# Designing a minibinder for a DUF2116 family Zn-ribbon protein

Our target is a DUF2116 family Zn-ribbon domain-containing protein from Bacteroidota.

Target sequence: MSNERKCLECGDTLRGRADQKFCGVHCRSSYNNKRLSATNNTIRRINRILRKNQLILSHLNPKGKTTVSKTELNFQGFHFGYQTHVQTTRQGRVYHFIYDQGYSLVDADKVMLVHKQE

Starting minibinder: SYRRLREVKAIIKRYGGELRPEYPDDDGNTIMFIKVSKRNAKRLMRALERKGAEIKQTMELKDYVLIKIRIRRRHHQ

The two are predicted to dock like this:
Amino acid sequence: MSNERKCLECGDTLRGRADQKFCGVHCRSSYNNKRLSATNNTIRRINRILRKNQLILSHLNPKGKTTVSKTELNFQGFHFGYQTHVQTTRQGRVYHFIYDQGYSLVDADKVMLVHKQE
Amino acid sequence: SYRRLREVKAIIKRYGGELRPEYPDDDGNTIMFIKVSKRNAKRLMRALERKGAEIKQTMELKDYVLIKIRIRRRHHQ
């Protein structure tokens, strides 16, 4: 009797196999549902921010390439730090993408917007 | 609603405003951004307020003003 093993959901002492984590199906389902709900909430929050960022860039860049101020992006609620992926060119230029809409910081207040069609 | 949103956009165009991004806030109200000349900014804001839009924030730049407005979704409770 070296170590008390407890159900991860309710805390009751477990008496089964060493790999048992729950006292029954109800506790296992409840624990898993709580974890999935919290994760799903986080995913939804981040997706809302990404959707807003993409919408802002697409409104400002209808022709597929333009330059805007970082100040104006901030005023309009753009979240610099939420992106789907990053691409770096051979010359070292970094493009930040939110789905099909990208940007590159050209200088302290100048942002180049690009649209990736493929 | 759509009727008031259309009327707001018509006012913006009448005062030479340029429509910028538009998106919902967390409560479903419409947030809208407008670029307009400094000369027309106060008149535009007064006209928007008369139509029921809330002026949330302004930013005066060298040659123009940026305006953030909110158009509330109608609530009966």
């Amino acid at each position: 009797m070296s170590n008390e093993r407890k159900c991860l959901e309710c805390g009751d002492t477990l008496r089964g196999r060493a790999d048992q984590k729950f006292c029954g199906v109800h506790c296992r389902s409840s624990y898993n549902n709580k974890r999935l709900s919290a994760t799903n909430n986080t995913i939804r929050r981040i997706n809302r921010i990404l959707r807003k960022n993409q919408l802002i860039l697409s409104h400002l860049n209808p022709k597929g390439k333009t330059t805007v101020s970082k100040t104006e992006l901030n005023f309009q609620g753009f979240h610099f730090g939420y992106q789907t992926h990053v691409q770096t060119t051979r010359q070292g230029r970094v493009y930040h993408f939110i789905y099909d809409q990208g940007y590159s910081l050209v200088d302290a207040d100048k942002v180049m917007l690009v649209h990736k069609q493929e | 609603s759509y009727r008031r949103l259309r009327e707001v956009k018509a006012i913006i165009k009448r005062y030479g405003g340029e429509l910028r991004p538009e998106y919902p806030d967390d409560d479903g109200n419409t947030i809208m951004f407008i670029k307009v000349s400094k000369r027309n900014a106060k008149r535009l804001m007064r006209a928007l307020e008369r139509k029921g839009a809330e002026i949330k924030q302004t930013m005066e730049l060298k040659d123009y003003v940026l305006i953030k407005i909110r158009i509330r979704r109608r609530h009966h409770q």

Every structure and binding outcome we discuss is computed, and none has been measured.

## 1. Binder positions 33, 66 and 68

We begin with Phe33Asn/Leu66Met/Lys68Arg, which ranks far worse than the starting design, our current lead. All three original side chains lie against the target's Phe75. The variant has no reliable bound arrangement, so we can only infer that disturbing this whole cluster is costly.

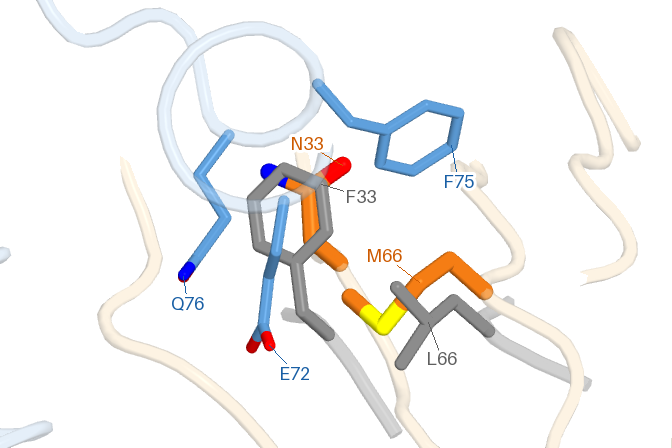
Leu66Met and Phe33Asn near target Glu72, Phe75 and Gln76, with old side chains gray, new ones orange and target residues blue. These views use one predicted model apiece and draw its polar contacts as dashes; some don't hold up in repeat predictions, and the text doesn't count them.

## 2. Binder positions 20, 33 and 57

Arg20Lys/Phe33Asn/Gln57Gly is predicted to bind more weakly. Binder Arg20 forms a salt bridge with target Glu72, whereas lysine makes a backbone hydrogen bond to target His59 instead. Asn33 hydrogen-bonds to the target's Gln76, and binder Lys68 to the backbone of its Phe75, but Asn33 and Gly57 largely let go of that ring. The new bonds apparently cannot repay the losses.

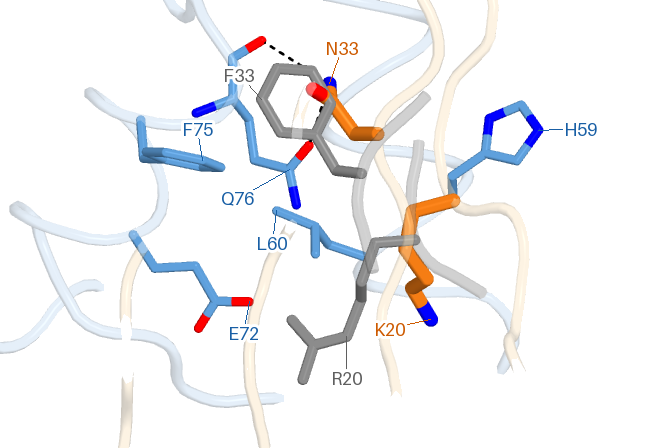
Arg20Lys and Phe33Asn with target His59, Glu72, Phe75 and Gln76.

## 3. Binder positions 23, 33 and 66

By the model, Tyr23Phe/Phe33Tyr/Leu66Glu is far less likely to bind. In the lead, Tyr23 rests on target Lys52, Leu55 and Ile56 and hydrogen-bonds to the backbone of Gln76. Phenylalanine lacks its hydroxyl, and Glu66 would put a negative charge beside target Glu72. Either could matter, but the variant's placement is too uncertain to say.

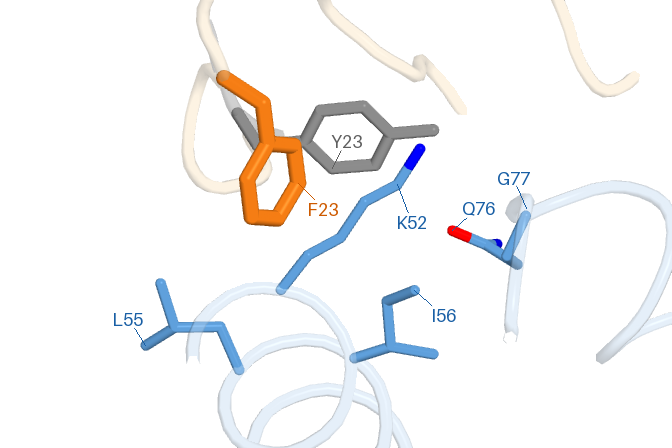
Tyr23Phe among target Lys52, Leu55, Ile56 and Gln76.

## 4. Binder positions 20, 23 and 58

Arg20Phe/Tyr23Phe/Thr58Asp is predicted to be severely damaging. Binder Thr58 only grazes target Phe75, so suspicion falls on the first strand, which gives up both the arginine's charge and the tyrosine's hydroxyl. No trustworthy complex emerges to check this.

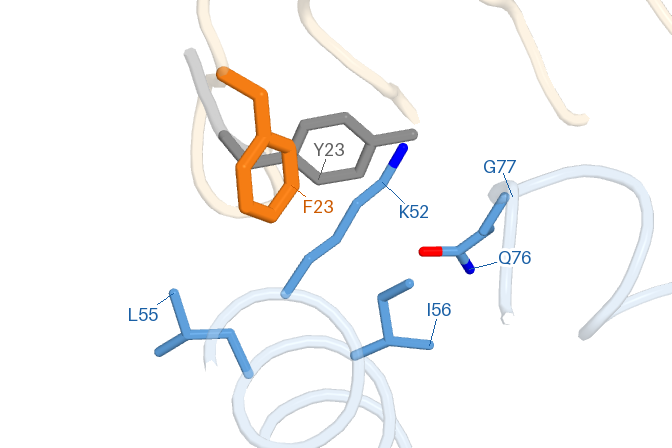
Tyr23Phe beside target Ile56, Gln76 and Gly77.

## 5. Binder positions 20, 22 and 33

Next comes Arg20Glu/Glu22Ala/Phe33Asp, and it ranks far worse. Binder Glu22 has little contact to lose. The other mutations reverse the charge facing target Glu72 and put an acid against target Phe75, which may be why the model cannot settle on a complex.

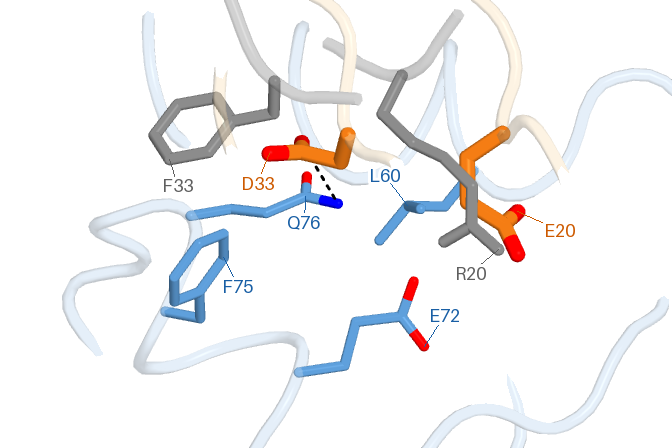
Arg20Glu and Phe33Asp near target Glu72, Phe75 and Gln76.

## 6. Binder positions 22, 33, 64 and 67

With Glu22Ile/Phe33Leu/Tyr64Phe/Ile67Val, predicted binding is much weaker. Of these binder residues, only Phe33 makes substantial contact, with target Phe75 and Gln76, and leucine keeps it hydrophobic. The variant docks unreliably, and the contacts do not explain why.

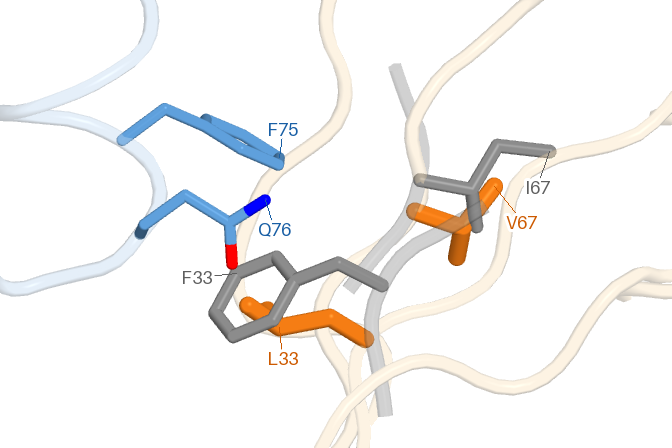
Phe33Leu and Ile67Val near target Phe75 and Gln76.

## 7. Binder positions 26, 33 and 58

The model finds Asp26Trp/Phe33Asn/Thr58Tyr much less likely to bind. Asp26, in a binder loop, pairs with target Arg48, and tryptophan cannot make that salt bridge. Its loss is a plausible cause, though the side chains around target Phe75 change too, and no dependable structure results.

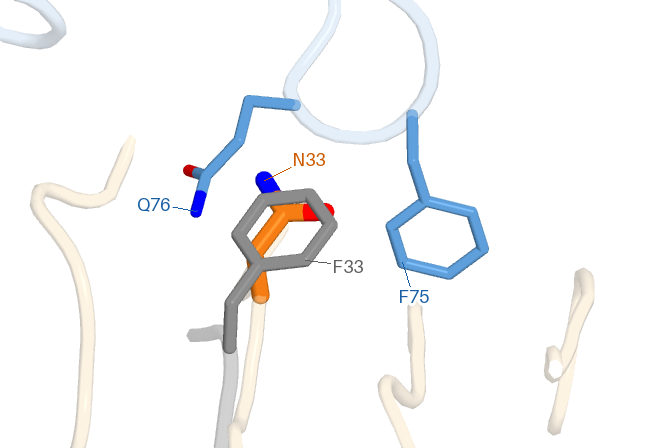
Phe33Asn beside target Phe75 and Gln76.

## 8. Binder positions 20, 21, 22 and 59

Arg20Asn/Pro21Tyr/Glu22Asn/Met59Phe ranks far below the lead. Binder Pro21 nestles among target Ile56, His59, Leu60 and Gln76, where tyrosine may be too large. The arginine's salt bridge is also removed, and a rigid ring replaces the methionine lying on target Thr71 and Phe75. Without a credible complex, we cannot separate these effects.

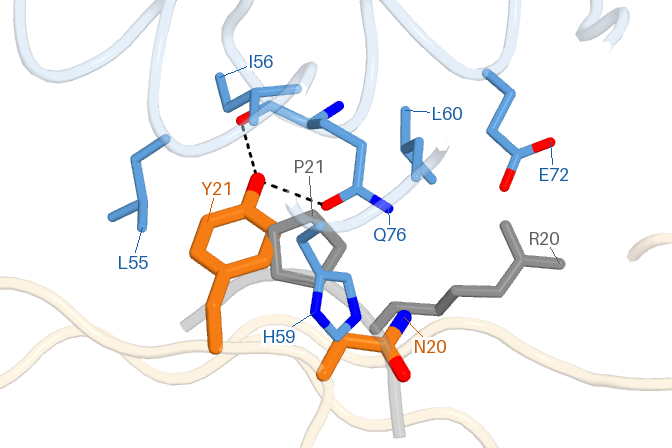
Pro21Tyr and Arg20Asn near target Ile56, His59, Leu60 and Glu72.

## 9. Binder positions 21, 58 and 68

For Pro21Tyr/Thr58Phe/Lys68Phe, the prediction is severe damage. Arg20 stays this time, yet the binder still finds no convincing placement. That fits crowding at position 21, although replacing the flexible Lys68 against target Phe75 could also be responsible.

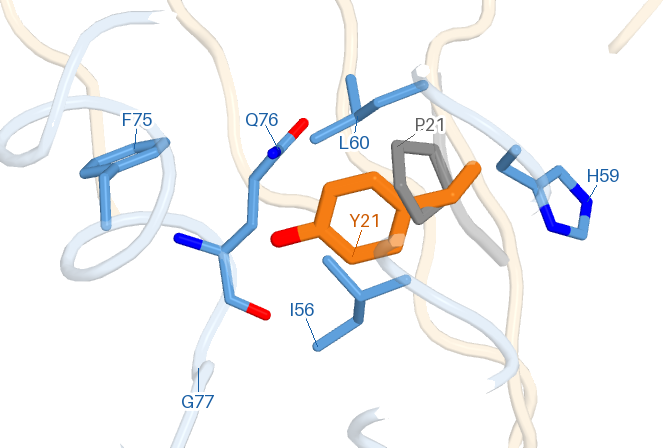
Pro21Tyr, laid onto the earlier design's pose, with target Ile56, His59, Leu60 and Gln76.

## 10. Binder positions 23, 64 and 68

Tyr23Lys/Tyr64Lys/Lys68Arg is predicted to bind far more weakly. Lysine at 23 would remove the ring from target Leu55 and Ile56 and bring positive charge toward target Lys52. That looks like a poor match, but the variant's docking is too doubtful to confirm it.

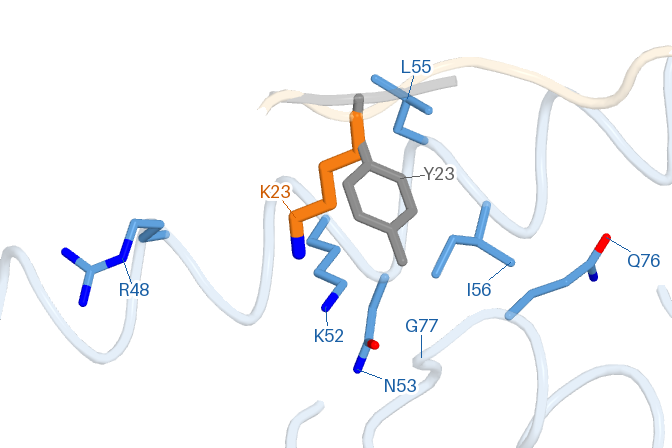
Tyr23Lys, laid onto the earlier design's pose, near target Arg48, Lys52, Leu55 and Ile56.

## 11. Binder positions 21, 59 and 66

Now we try Pro21Tyr/Met59Ile/Leu66Glu, which ranks far worse and yields no reliable complex. It combines two earlier suspects: bulk in the proline's niche, and an acid replacing the leucine that covers target Glu72 and Phe75. The starting design remains the current lead.

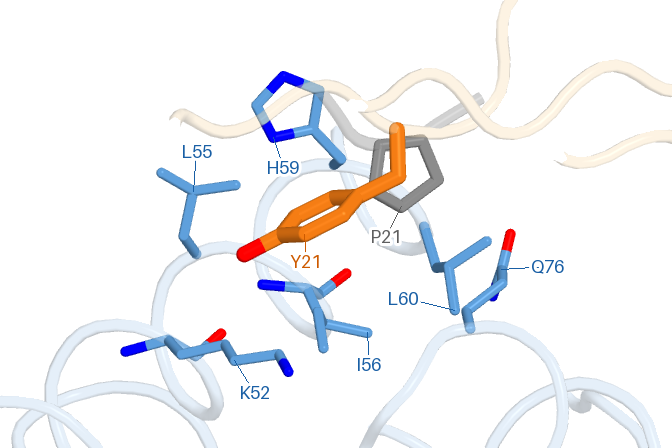
Pro21Tyr, laid onto the earlier design's pose, beside target Ile56, His59 and Leu60.

## 12. Binder positions 20, 22 and 57

Arg20Glu/Glu22Phe/Gln57Ala is less likely to bind, by the model. Glu20 loses the salt bridge to target Glu72, and binder Pro21 slips off target Leu60. Phe22 adds almost no contact, while Ala57 still meets target Phe75. Binder Tyr64 picks up a hydrogen bond to Glu72, seemingly a poor substitute for the arginine.

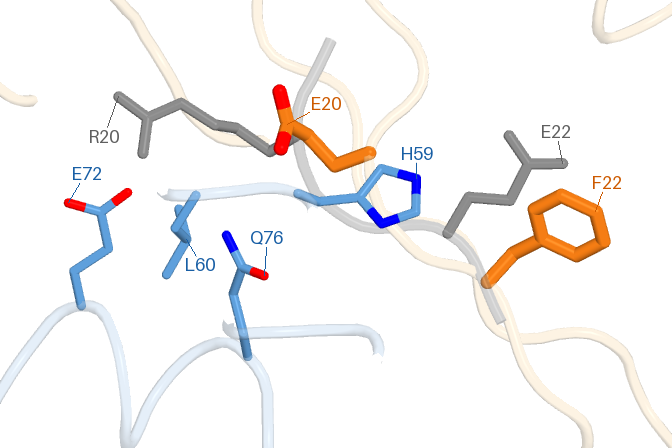
Arg20Glu and Glu22Phe with target His59, Leu60, Glu72 and Gln76.

## 13. Binder positions 6, 21 and 66

Arg6Lys/Pro21Ser/Leu66Phe ranks far better and becomes the current lead. Binder position 6 has no lasting contact before or after. Ser21 gives up proline's packing on target Ile56 and Leu60, but stays against His59 and adds a hydrogen bond to Gln76. Phe66 offers target Glu72 and Phe75 a broader surface than leucine, while binder Met59 leaves target Thr71.

A small polar residue and an aromatic neighbor for Phe75 both make chemical sense, but they arrive together, so neither gets sole credit.

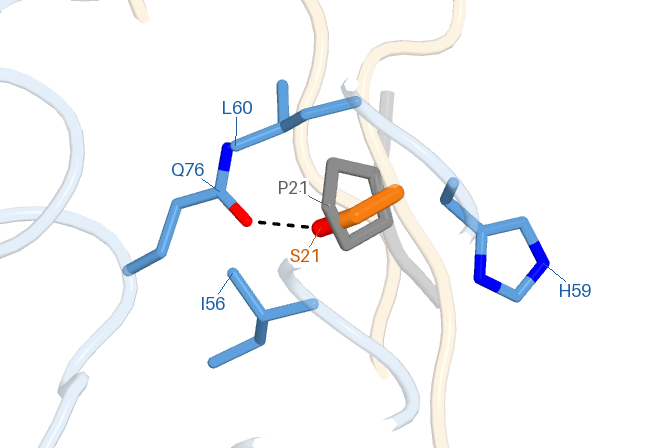
Pro21Ser among target Ile56, His59, Leu60 and Gln76.

## 14. Binder positions 22, 57 and 67

Glu22Leu/Gln57Leu/Ile67Arg is predicted to be tolerated, ranking about level with the current lead, which we keep. Leu22 stays against target His59 and adds a backbone hydrogen bond to it. Leu57 meets target Phe75 as glutamine did, Arg67 remains peripheral, and binder Met59 regains target Thr71. Extra contacts need not improve a prediction.

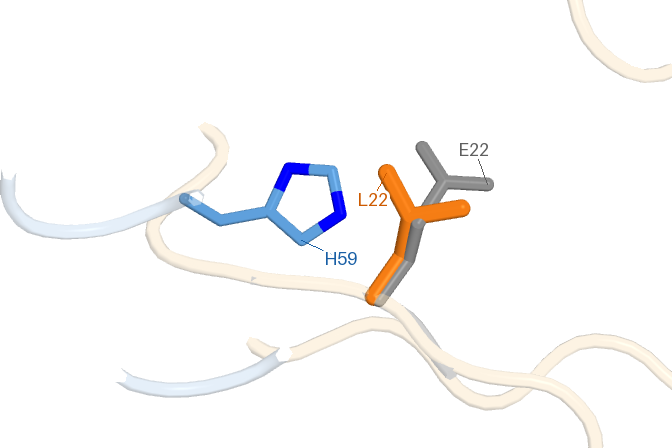
Glu22Leu beside target His59.

## 15. Binder positions 20, 22 and 23

With Arg20Lys/Glu22Gly/Tyr23Phe, the model sees far less chance of binding, and it cannot place the binder reliably. In the lead, Arg20 lies on target Leu60 while pairing with Glu72, a dual role that lysine may not reproduce. Glycine could also loosen the strand, and the tyrosine hydroxyl is missing again.

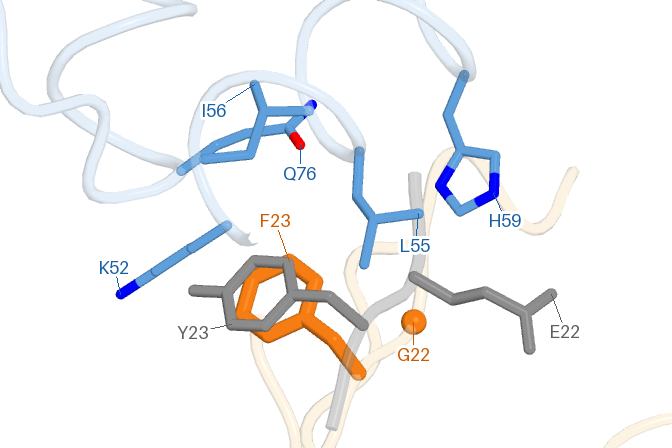
Tyr23Phe and Glu22Gly near target Leu55, Ile56, His59 and Gln76.

## 16. Binder positions 20, 33 and 57

Predicted binding is much weaker for Arg20Thr/Phe33Met/Gln57Ser. Threonine is short and uncharged, so it cannot replace the salt bridge to target Glu72, and the other mutations alter the cover over target Phe75. No dependable complex shows which matters more.

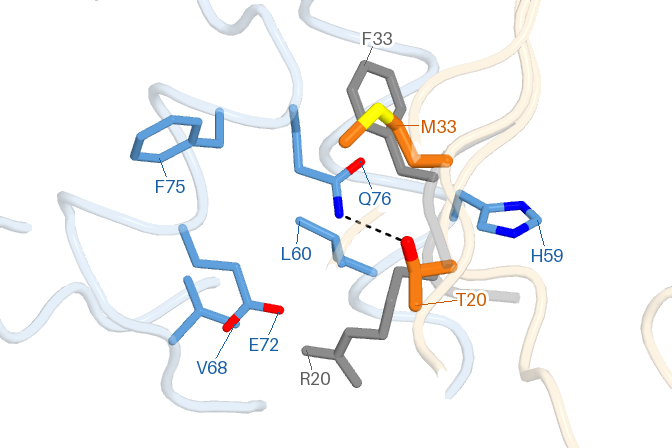
Arg20Thr and Phe33Met with target Leu60, Glu72, Phe75 and Gln76.

## 17. Binder positions 20, 21 and 22

Arg20His/Ser21Glu/Glu22Asp is predicted to be highly damaging, and its docking is uncertain. Histidine lacks arginine's reach and steady charge, while glutamate puts a longer, charged side chain where serine fits between target His59 and Gln76. Both could weaken this strand's hold.

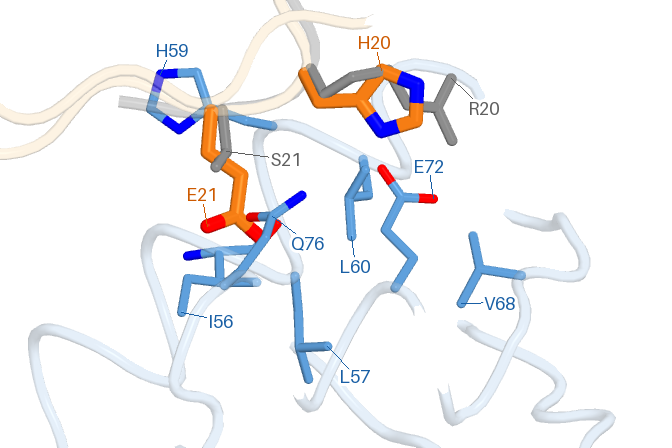
Arg20His and Ser21Glu, laid onto the earlier design's pose, near target His59, Leu60, Glu72 and Gln76.

## 18. Binder positions 33, 59 and 61

Phe33Asn/Met59Leu/Leu61Tyr is predicted to bind more tightly and takes over as the current lead. Where Leu61 made no lasting contact, tyrosine lies against target Ser69 and Thr71 and hydrogen-bonds to Asp109. Leu59 keeps methionine's contact with target Phe75. Asn33 leaves that ring but stays on target Gln76, and binder Lys68 gains a hydrogen bond to the Phe75 backbone.

The tyrosine's new patch is a plausible source of the gain, though it is not isolated. Notice that Phe33Asn also appeared in three losing rounds, so its effect may depend on the mutations around it.

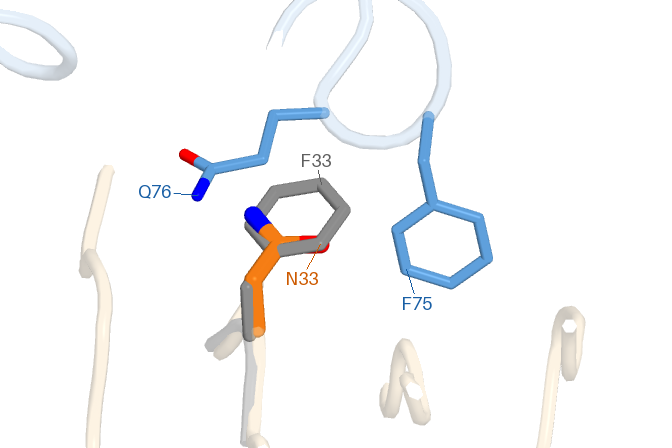
Phe33Asn next to target Phe75 and Gln76.

## 19. Binder positions 22, 32, 57 and 75

Glu22Ile/Met32Leu/Gln57Lys/His75Arg ranks better, and we carry it forward. Glu22 only brushes target His59 in the lead, whereas Ile22 packs against it and makes a backbone hydrogen bond. Lys57 preserves contact with target Phe75, and binder positions 32 and 75 have no persistent contacts. Isoleucine suits a strand and may help, but leucine made similar contacts in round 14 without a gain, so the cause stays open.

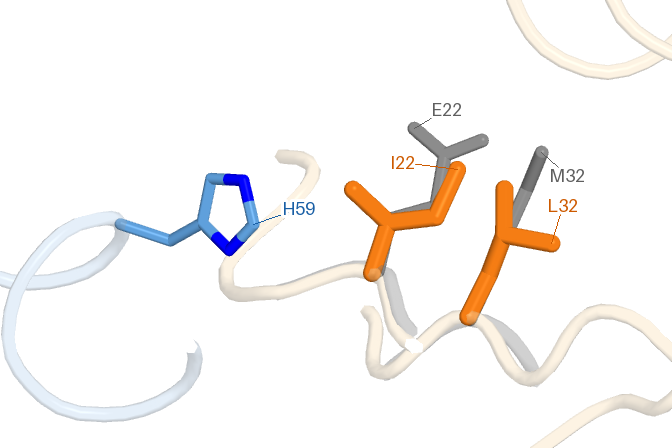
Glu22Ile and Met32Leu, with target His59.

## What the predictions favor

The best design combines the mutations of rounds 13, 18 and 19. It ranks far above the start, and its predicted interface is confident.

Final sequence: SYRRLKEVKAIIKRYGGELRSIYPDDDGNTILNIKVSKRNAKRLMRALERKGAEIKKTLEYKDYVFIKIRIRRRRHQ

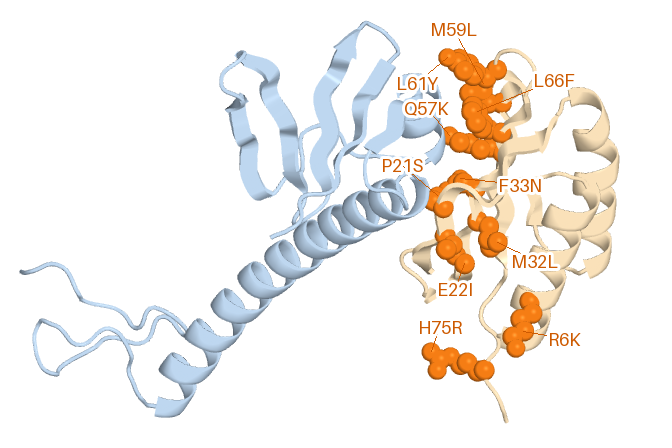
The whole final complex, target pale blue and binder pale orange, with side chains that differ from the start as orange spheres.

On the binder's first strand, the predictions favor arginine at 20, pairing with target Glu72 and covering Leu60, and tyrosine at 23, lying on target Lys52, Leu55 and Ile56 and bonding to the Gln76 backbone. Every variant replacing either ranks worse, though always alongside other mutations. Between them, a small serine at 21 bonds to target Gln76, and isoleucine at 22 meets target His59. In the following loop, Asp26 pairs with target Arg48.

Around target Phe75, the predictions favor an aromatic ring at binder position 66, leucine at 59, and lysines at 57 and 68, the latter also bonding to the target backbone. Binder position 33 can be asparagine in this setting, and tyrosine at 61 extends the interface to target Ser69, Thr71 and Asp109.

The modelled results argue against bulky or acidic side chains at binder position 21, against acids at 20, 33 or 66 near target Glu72 and Phe75, and against assuming that arginine and lysine, or tyrosine and phenylalanine, are interchangeable.